# Reading a nanobody interface on a Marivirga four-helix bundle

The target is a four-helix bundle protein from Marivirga, possibly one domain of a larger chain. The binder is a 124-residue nanobody, numbered sequentially rather than by an antibody scheme.

Target sequence: MHKFQDLDIWKRGSDLGESVYNVSAHFPSEVKFGLTSQLRRSAVSIPSNISKGAGRNSNKEFNHILGMSLGSLAEVQTQIVLASKFKFITEKNKNQLVEEIEVLRRMMYSFHQKVFV

Starting nanobody: QVQLQESGGGLVQAGGSLRLSCAASEHTFSILAVGWFRQAPGKEREFVAAIKLSDGSTYYADSVKGRFTISRDNAKRTQYLQMSSLKPEDTAVYYCAASKLLAGYSNAEYYDYWGQGTQVTVSS

Co-folded model of the target and the binder:
């Protein structure tokens, strides 16, 4: 079993979740039950699935759950880009989040390779 | 608007210590990390240290590891940089910074709010 709190992908995923909650706190109330809730759900799913996968007894199960985290990461990226197009966040903050998302994606691919090789 | 004010700079002998403080305005509810950068004359601004507010995780530039300690008093909205074993190379204007995001702690572009700076001079 993996100790998920020691995983860099978990730590960065958790940080991304904090960042998403912070910036989306200022989204218009009109999108509370739309974009805001979807973005926050997808963001929480990233570290949640990493921790779930780390609790599995096999690397095969871990890898499957990591795939779910990668899917959630792609959702967050899309929703951040949309939030920027709607002017809910600044282009600076969107670029910062997208850059961190790209780093995290590369780390998750690298982690997957290490676990199975 | 978040306003940051540094204090505690001054002149110190090599090998000495200083404690820098950075106080934030009452409207700091949207920051997630705070940090310190420094800029010596003729050089680019460089990262010194950062602290994540939610869990106190710390990050340091290699040049200051083991000599500087960043800390935060969330109740006072104040962060501190304890500098020890100071060298002439540490002479710079020190800037407090704060970020709304947890990404790239060493990248000055990721900080949203900046103080005006406080001078630290280390004599040989």
């Amino acid at each position: 079993m993996h100790k998920f709190q020691d995983l860099d992908i978990w730590k960065r995923g958790s940080d991304l979740g904090e960042s998403v909650y912070n910036v989306s706190a200022h989204f218009p109330s009109e999108v509370k039950f739309g974009l805001t809730s979807q973005l926050r759900r997808s963001a929480v799913s990233i570290p949640s699935n990493i921790s779930k996968g780390a609790g599995r007894n096999s690397n095969k199960e871990f890898n499957h759950i990591l795939g779910m985290s990668l899917g959630s990461l792609a959702e967050v990226q899309t929703q951040i880009v949309l939030a920027s197009k709607f002017k809910f966040i600044t282009e600076k903050n969107k670029n910062q989040l997208v850059e961190e998302i790209e780093v995290l994606r590369r780390m998750m691919y690298s982690f997957h390779q290490k676990v199975f090789v | 608007q978040v306003q940051l004010q540094e204090s505690g700079g001054g002149l110190v002998q090599a090998g000495g210590s200083l404690r820098l403080s950075c106080a934030a305005s009452e409207h700091t509810f949207s920051i997630l990390a705070v940090g310190w950068f420094r800029q010596a004359p003729g050089k680019e601004r460089e990262f010194v240290a950062a602290i994540k507010l939610s869990d106190g995780s710390t990050y340091y530039a290699d040049s200051v590891k083991g000599r500087f300690t960043i800390s935060r008093d969330n109740a006072k909205r104040t962060q501190y940089l304890q500098m020890s074993s100071l060298k002439p190379e540490d002479t710079a204007v020190y800037y407090c910074a704060a970020s709304k995001l947890l990404a790239g702690y060493s990248n000055a572009e990721y900080y949203d709010y900046w103080g005006q700076g406080t001078q630290v001079t280390v004599s040989s």

The site spans two helical stretches of the target, one including Asp15, Glu18, Ser19 and Asn22, the other Lys92, Asn93, Gln96, Leu97, Glu99 and Glu100. It is largely polar and rich in acidic side chains. The nanobody's CDR1 and CDR2 loops meet the first stretch, while CDR3 reaches both.

All structures and effects here come from comparing computed models, not from measurement. Each mutant is one edit to the incumbent, the best design so far.

## 1. Y111W

Predicted affinity rises with Y111W in CDR3. Like the tyrosine before it, the tryptophan only grazes target Lys92, so its own contacts do not explain the gain.

Its neighbours do change: the backbone hydrogen bond to target Gln96 passes from binder Glu109 to Ala103, and binder Tyr110 now rests against target Lys92 and Glu99. The larger ring may act indirectly, by reshaping the loop. This mutant becomes the incumbent.

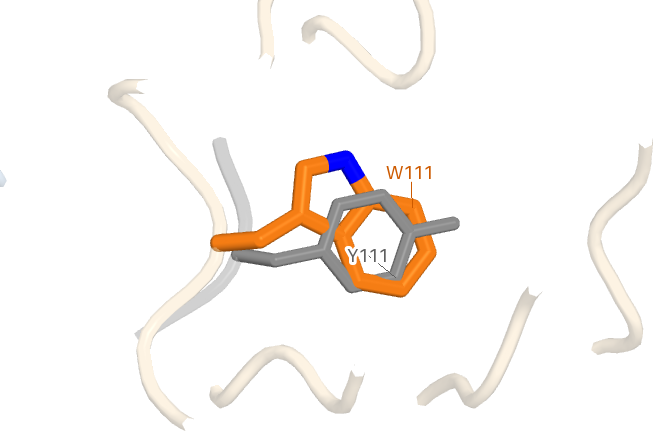
Y111W, with the old side chain in gray and the new in orange; target residues, blue in these close-ups, are too distant to be drawn here. These views use one predicted model apiece and draw its polar contacts as dashes; some don't hold up in repeat predictions, and the text doesn't count them.

## 2. L32F

With L32F in CDR1, predicted binding is weaker. Leucine lies against target Glu18 and Asn22, whereas phenylalanine keeps only Asn22. Binder Lys100 also loses its backbone hydrogen bond to Asn22, and binder Leu102 its contact with Glu18.

New contacts form elsewhere, including those from binder Thr58 and Tyr59 to target Lys11, which suggests that the rigid ring shifts the whole nanobody. The incumbent stays.

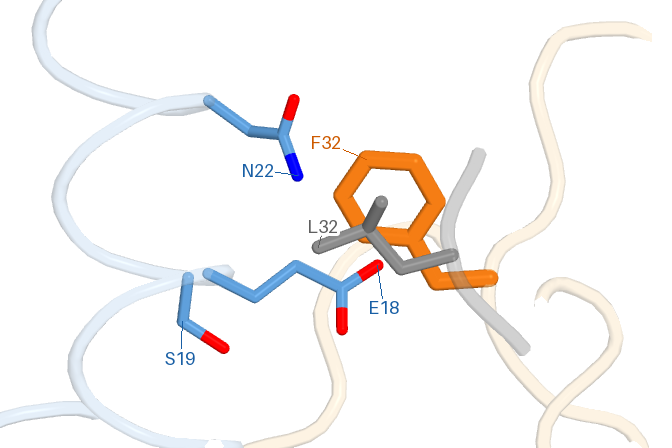
L32F beside target Glu18, Ser19 and Asn22.

## 3. K100L

K100L in CDR3 is predicted to be advantageous. Both residues hydrogen-bond to target Asn22 through the backbone, an interaction that needs no particular side chain. Binder Leu32 loses contact with target Glu18, and binder Tyr110 with target Lys92.

The contacts offer no clear reason for the improvement. The lysine has no salt bridge to give up, and leucine may simply be easier to shield from water. The incumbent now carries Y111W/K100L.

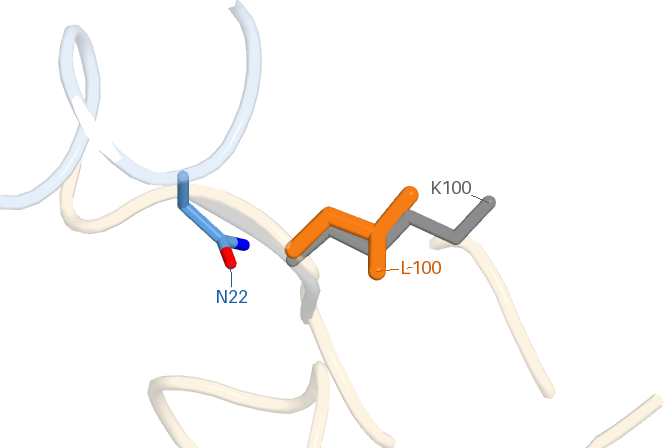
K100L beside target Asn22.

## 4. L102F

Predicted affinity falls sharply with L102F in CDR3. Leucine nestles against target Asp15 and Glu18 and makes a backbone hydrogen bond to Ser19. Phenylalanine keeps that bond but loses both packing contacts, while binder Leu32 trades target Asn22 for Glu18.

Even acidic residues have carbon atoms for a hydrophobic group to lean on, and a branched leucine probably fits them better than a flat ring. The edit is dropped.

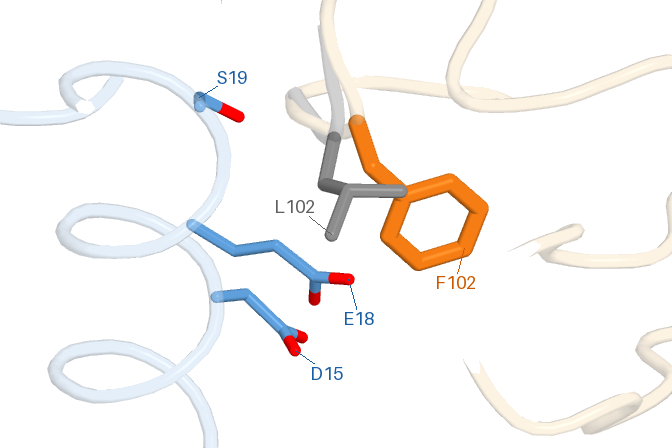
L102F with target Asp15, Glu18 and Ser19.

## 5. E109I

E109I in CDR3 is expected to reduce affinity. Either side chain only brushes target Lys92, and no other contact changes, leaving the loss unexplained. Glutamate might offer some long-range attraction to that lysine, or just suit a watery position better. Glu109 is kept.

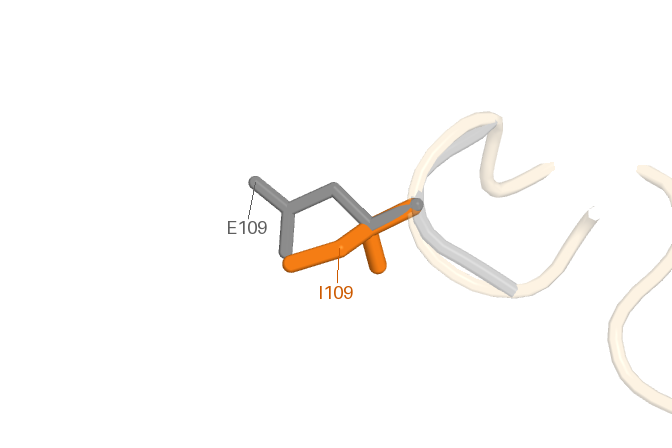
E109I, with no target residue near enough to be drawn.

## 6. Y110K

The CDR3 edit Y110K is predicted to be very damaging. Tyrosine lies across target Gln96 and Glu99 and hydrogen-bonds to Glu99. Lysine still contacts Gln96, adds a backbone hydrogen bond to it and forms a salt bridge with Glu99.

However, the packing against Glu99 goes, as does the bond from binder Ala103 to Gln96. An exposed salt bridge competes with water and may be a poor exchange for a well-seated ring. The incumbent is unchanged.

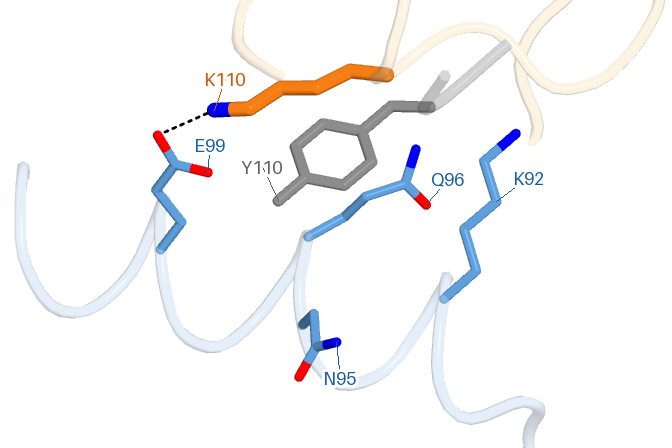
Y110K among target Lys92, Asn95, Gln96 and Glu99.

## 7. L102W

For L102W, predicted binding is much weaker. Tryptophan retains the contact with target Asp15 and the backbone bond to Ser19, but loses Glu18. Added contacts from binder Leu32 and Leu100 do not compensate.

Both aromatic replacements give up Glu18, suggesting that this spot is shaped for something leucine-sized. Leu102 remains.

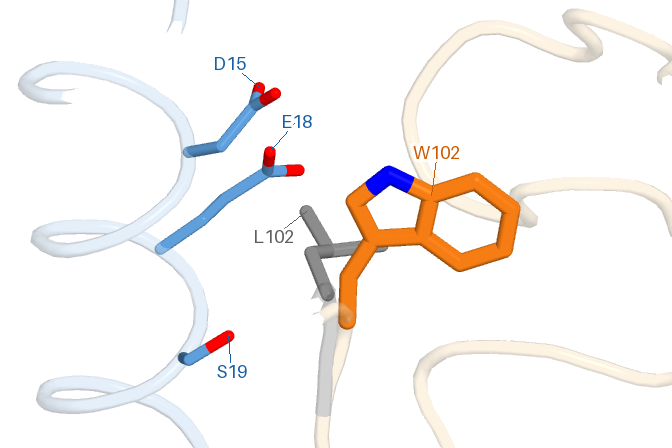
L102W with target Asp15, Glu18 and Ser19.

## 8. K52D

K52D in CDR2 is predicted to be severely harmful. The lysine forms salt bridges with both target Asp15 and Glu18. With aspartate, the nanobody cannot be placed reliably, so its new contacts are unknown.

A short, negative side chain would plausibly both lose the bridges and repel the acidic pair. The incumbent holds.

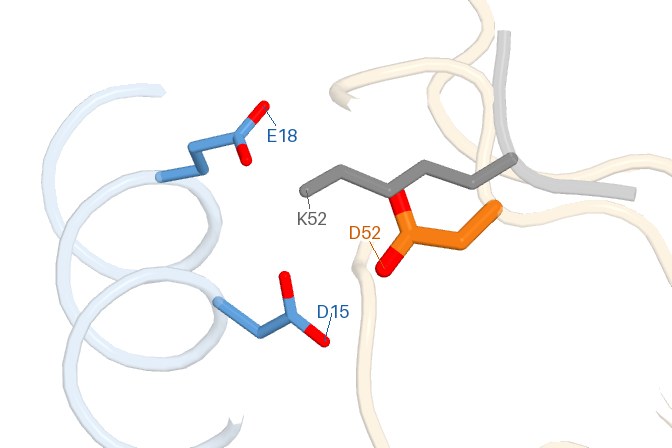
K52D laid onto the earlier design's pose, with target Asp15 and Glu18.

## 9. Y110R

Y110R is expected to reduce affinity greatly. Arginine keeps the tyrosine's packing against target Gln96 and Glu99, salt-bridges to Glu99 and bonds to Gln96 through its backbone. As with lysine, the bond from binder Ala103 to Gln96 disappears and binder Trp111 gains a backbone bond to target Lys92.

Lost packing against Glu99 therefore cannot explain both results. The two cations may instead draw the loop into a less favorable arrangement. Tyr110 stays.

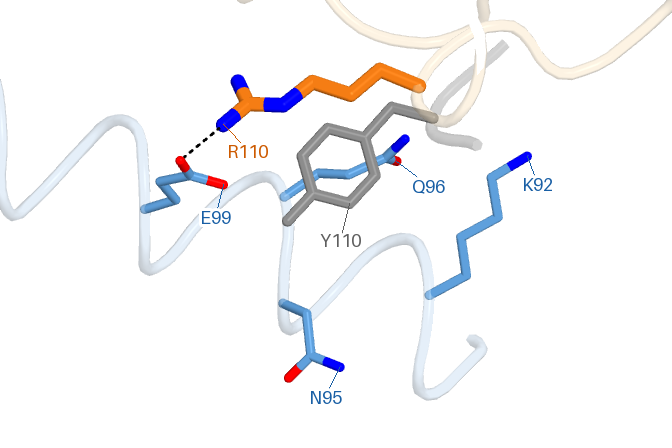
Y110R among target Lys92, Asn95, Gln96 and Glu99.

## 10. W111Y

Predicted affinity falls with W111Y, which undoes the first edit while keeping Leu100. Tyrosine makes only glancing contact with target Lys92 and Gln96, and the backbone bond to Gln96 returns from binder Ala103 to Glu109.

The same switch thus appears with either lysine or leucine at position 100, supporting the idea that tryptophan works through loop shape. Trp111 is retained.

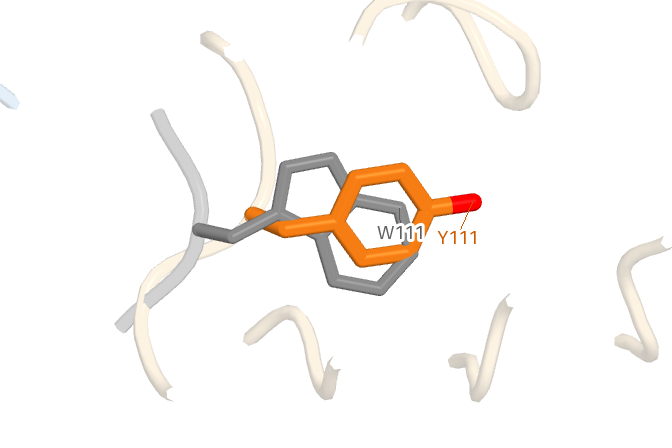
W111Y, with no target residue within drawing range.

## 11. K52R

K52R is predicted to be harmful. Arginine preserves the positive charge but bridges only to target Asp15, where lysine also reaches Glu18. Binder Ser54 loses its hydrogen bond to Glu18 as well, though binder Leu32 regains contact there.

Charge alone seems insufficient: lysine's compact tip probably fits between the two carboxylates better than the broad guanidinium group. The edit is not carried forward.

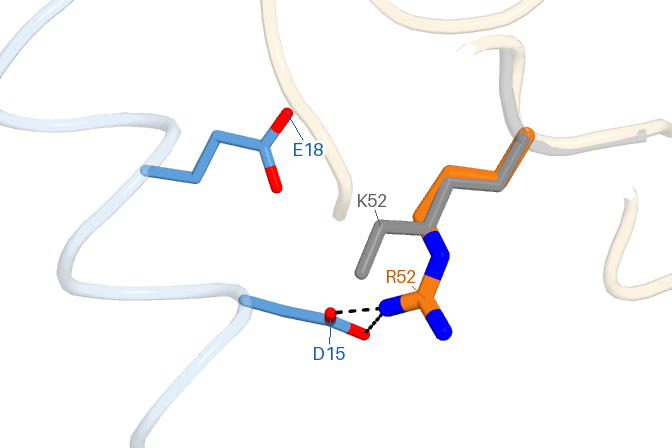
K52R facing target Asp15 and Glu18.

## 12. A103V

With A103V in CDR3, predicted binding is far weaker. Alanine touches target Glu100 and makes the backbone bond to Gln96. Valine touches both residues but loses the bond, and new hydrogen bonds from binder Tyr110, Trp111 and Asp112 do not make up for it.

The extra methyl groups probably hold the backbone away from the helix. The incumbent keeps Ala103.

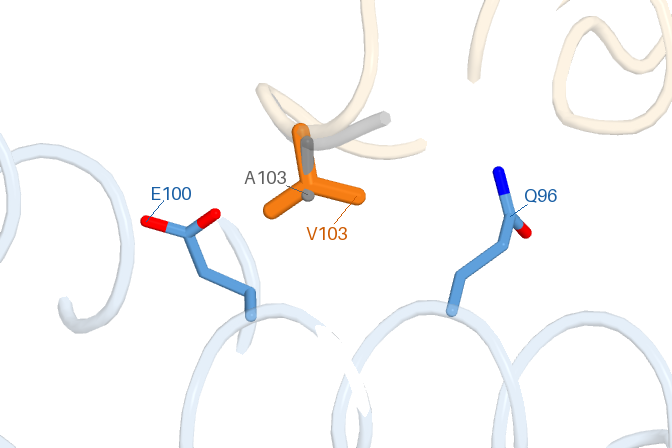
A103V against target Gln96 and Glu100.

## 13. Y110N

Predicted affinity drops with Y110N. The short asparagine hardly reaches target Gln96 and gives up the tyrosine's packing and hydrogen bond at Glu99. Once more, the bond from binder Ala103 to Gln96 is lost.

All three replacements break that bond, so the ring may support the loop as well as cover the target. The neutral residue costs less than either cation, but is also set aside.

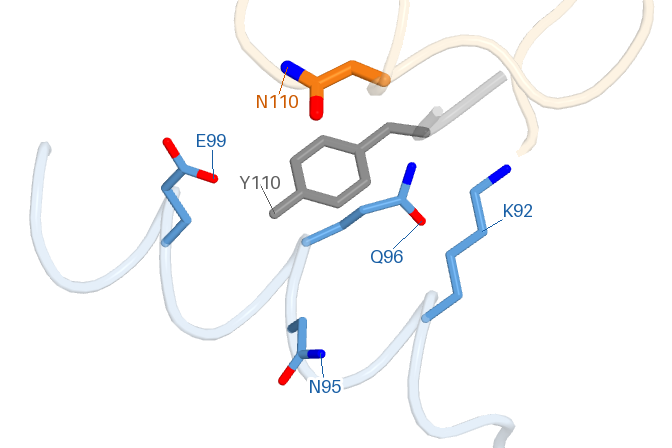
Y110N among target Lys92, Asn95, Gln96 and Glu99.

## 14. K52P

K52P is predicted to be highly damaging. The model yields no trustworthy binding arrangement to compare with lysine's bridges to target Asp15 and Glu18.

Proline cannot form those bridges and may also distort CDR2. Since it is uncharged, a large loss here apparently does not require repulsion. Lys52 stays.

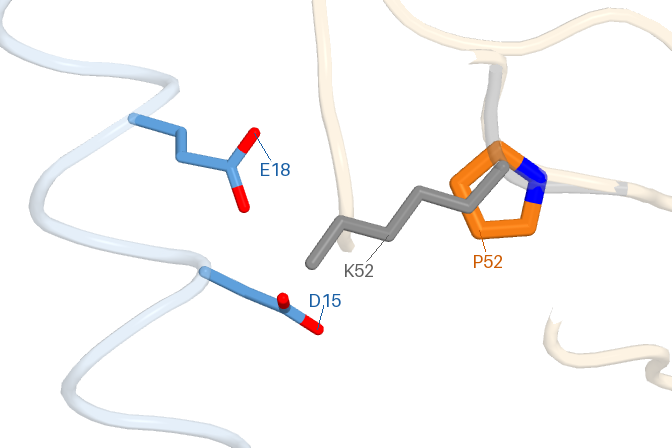
K52P superimposed on the earlier design's pose, with target Asp15 and Glu18.

## 15. L32Y

Predicted affinity falls steeply with L32Y. In the incumbent, leucine sits against target Asn22; with tyrosine, the nanobody's position becomes too uncertain to assign contacts.

Together with phenylalanine, this suggests that an aromatic ring fits poorly here, with the hydroxyl perhaps adding to the crowding. The incumbent stands.

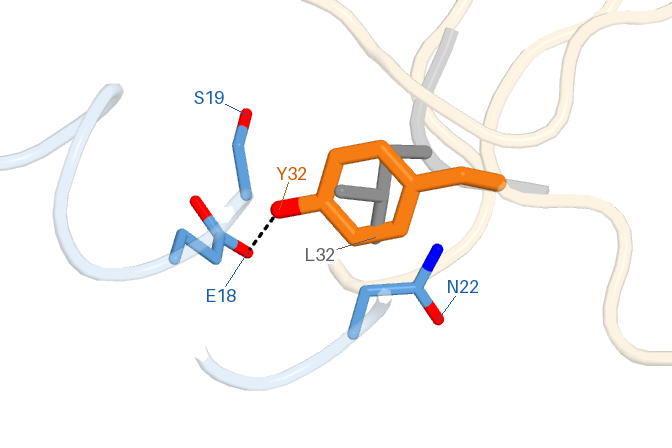
L32Y beside target Glu18, Ser19 and Asn22.

## The resulting design

The best design overall is Y111W/K100L. Its interface is modelled with confidence, and its predicted binding is much stronger than that of the starting nanobody.

Final nanobody: QVQLQESGGGLVQAGGSLRLSCAASEHTFSILAVGWFRQAPGKEREFVAAIKLSDGSTYYADSVKGRFTISRDNAKRTQYLQMSSLKPEDTAVYYCAASLLLAGYSNAEYWDYWGQGTQVTVSS

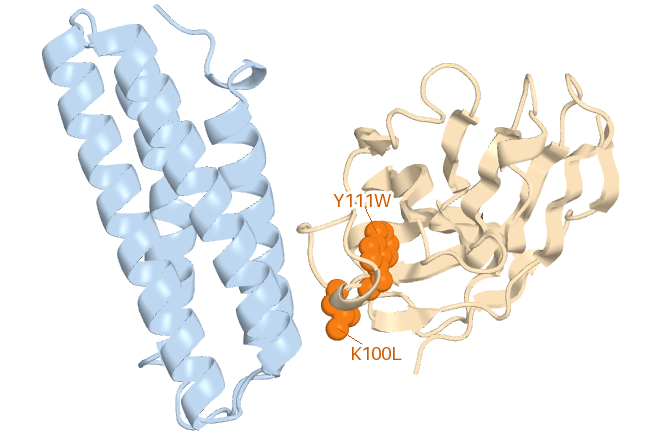
The whole final complex, with the target in pale blue, the binder in pale orange and the side chains that differ from the start as orange spheres.

## What this target wants from a binder

On the first helical stretch, the predictions favor binder Lys52 bridging target Asp15 and Glu18, Leu102 lying against the same pair, and Leu32 against Asn22. Binder Leu100 is preferred to lysine and keeps the backbone bond to Asn22.

On the second, they favor a small Ala103 bonding to target Gln96 through its backbone, and an aromatic Tyr110 over Gln96 and Glu99. Trp111 and Glu109 are preferred despite little direct contact. Binder Ser30, Ser54, Leu101 and Asp112 also contact the target, but are untested.

The predictions disfavor aromatic rings at binder positions 32 and 102, added bulk at 103, and every tested replacement of Lys52 or Tyr110. Although the site is acidic, positive charge appears useful only where its geometry fits.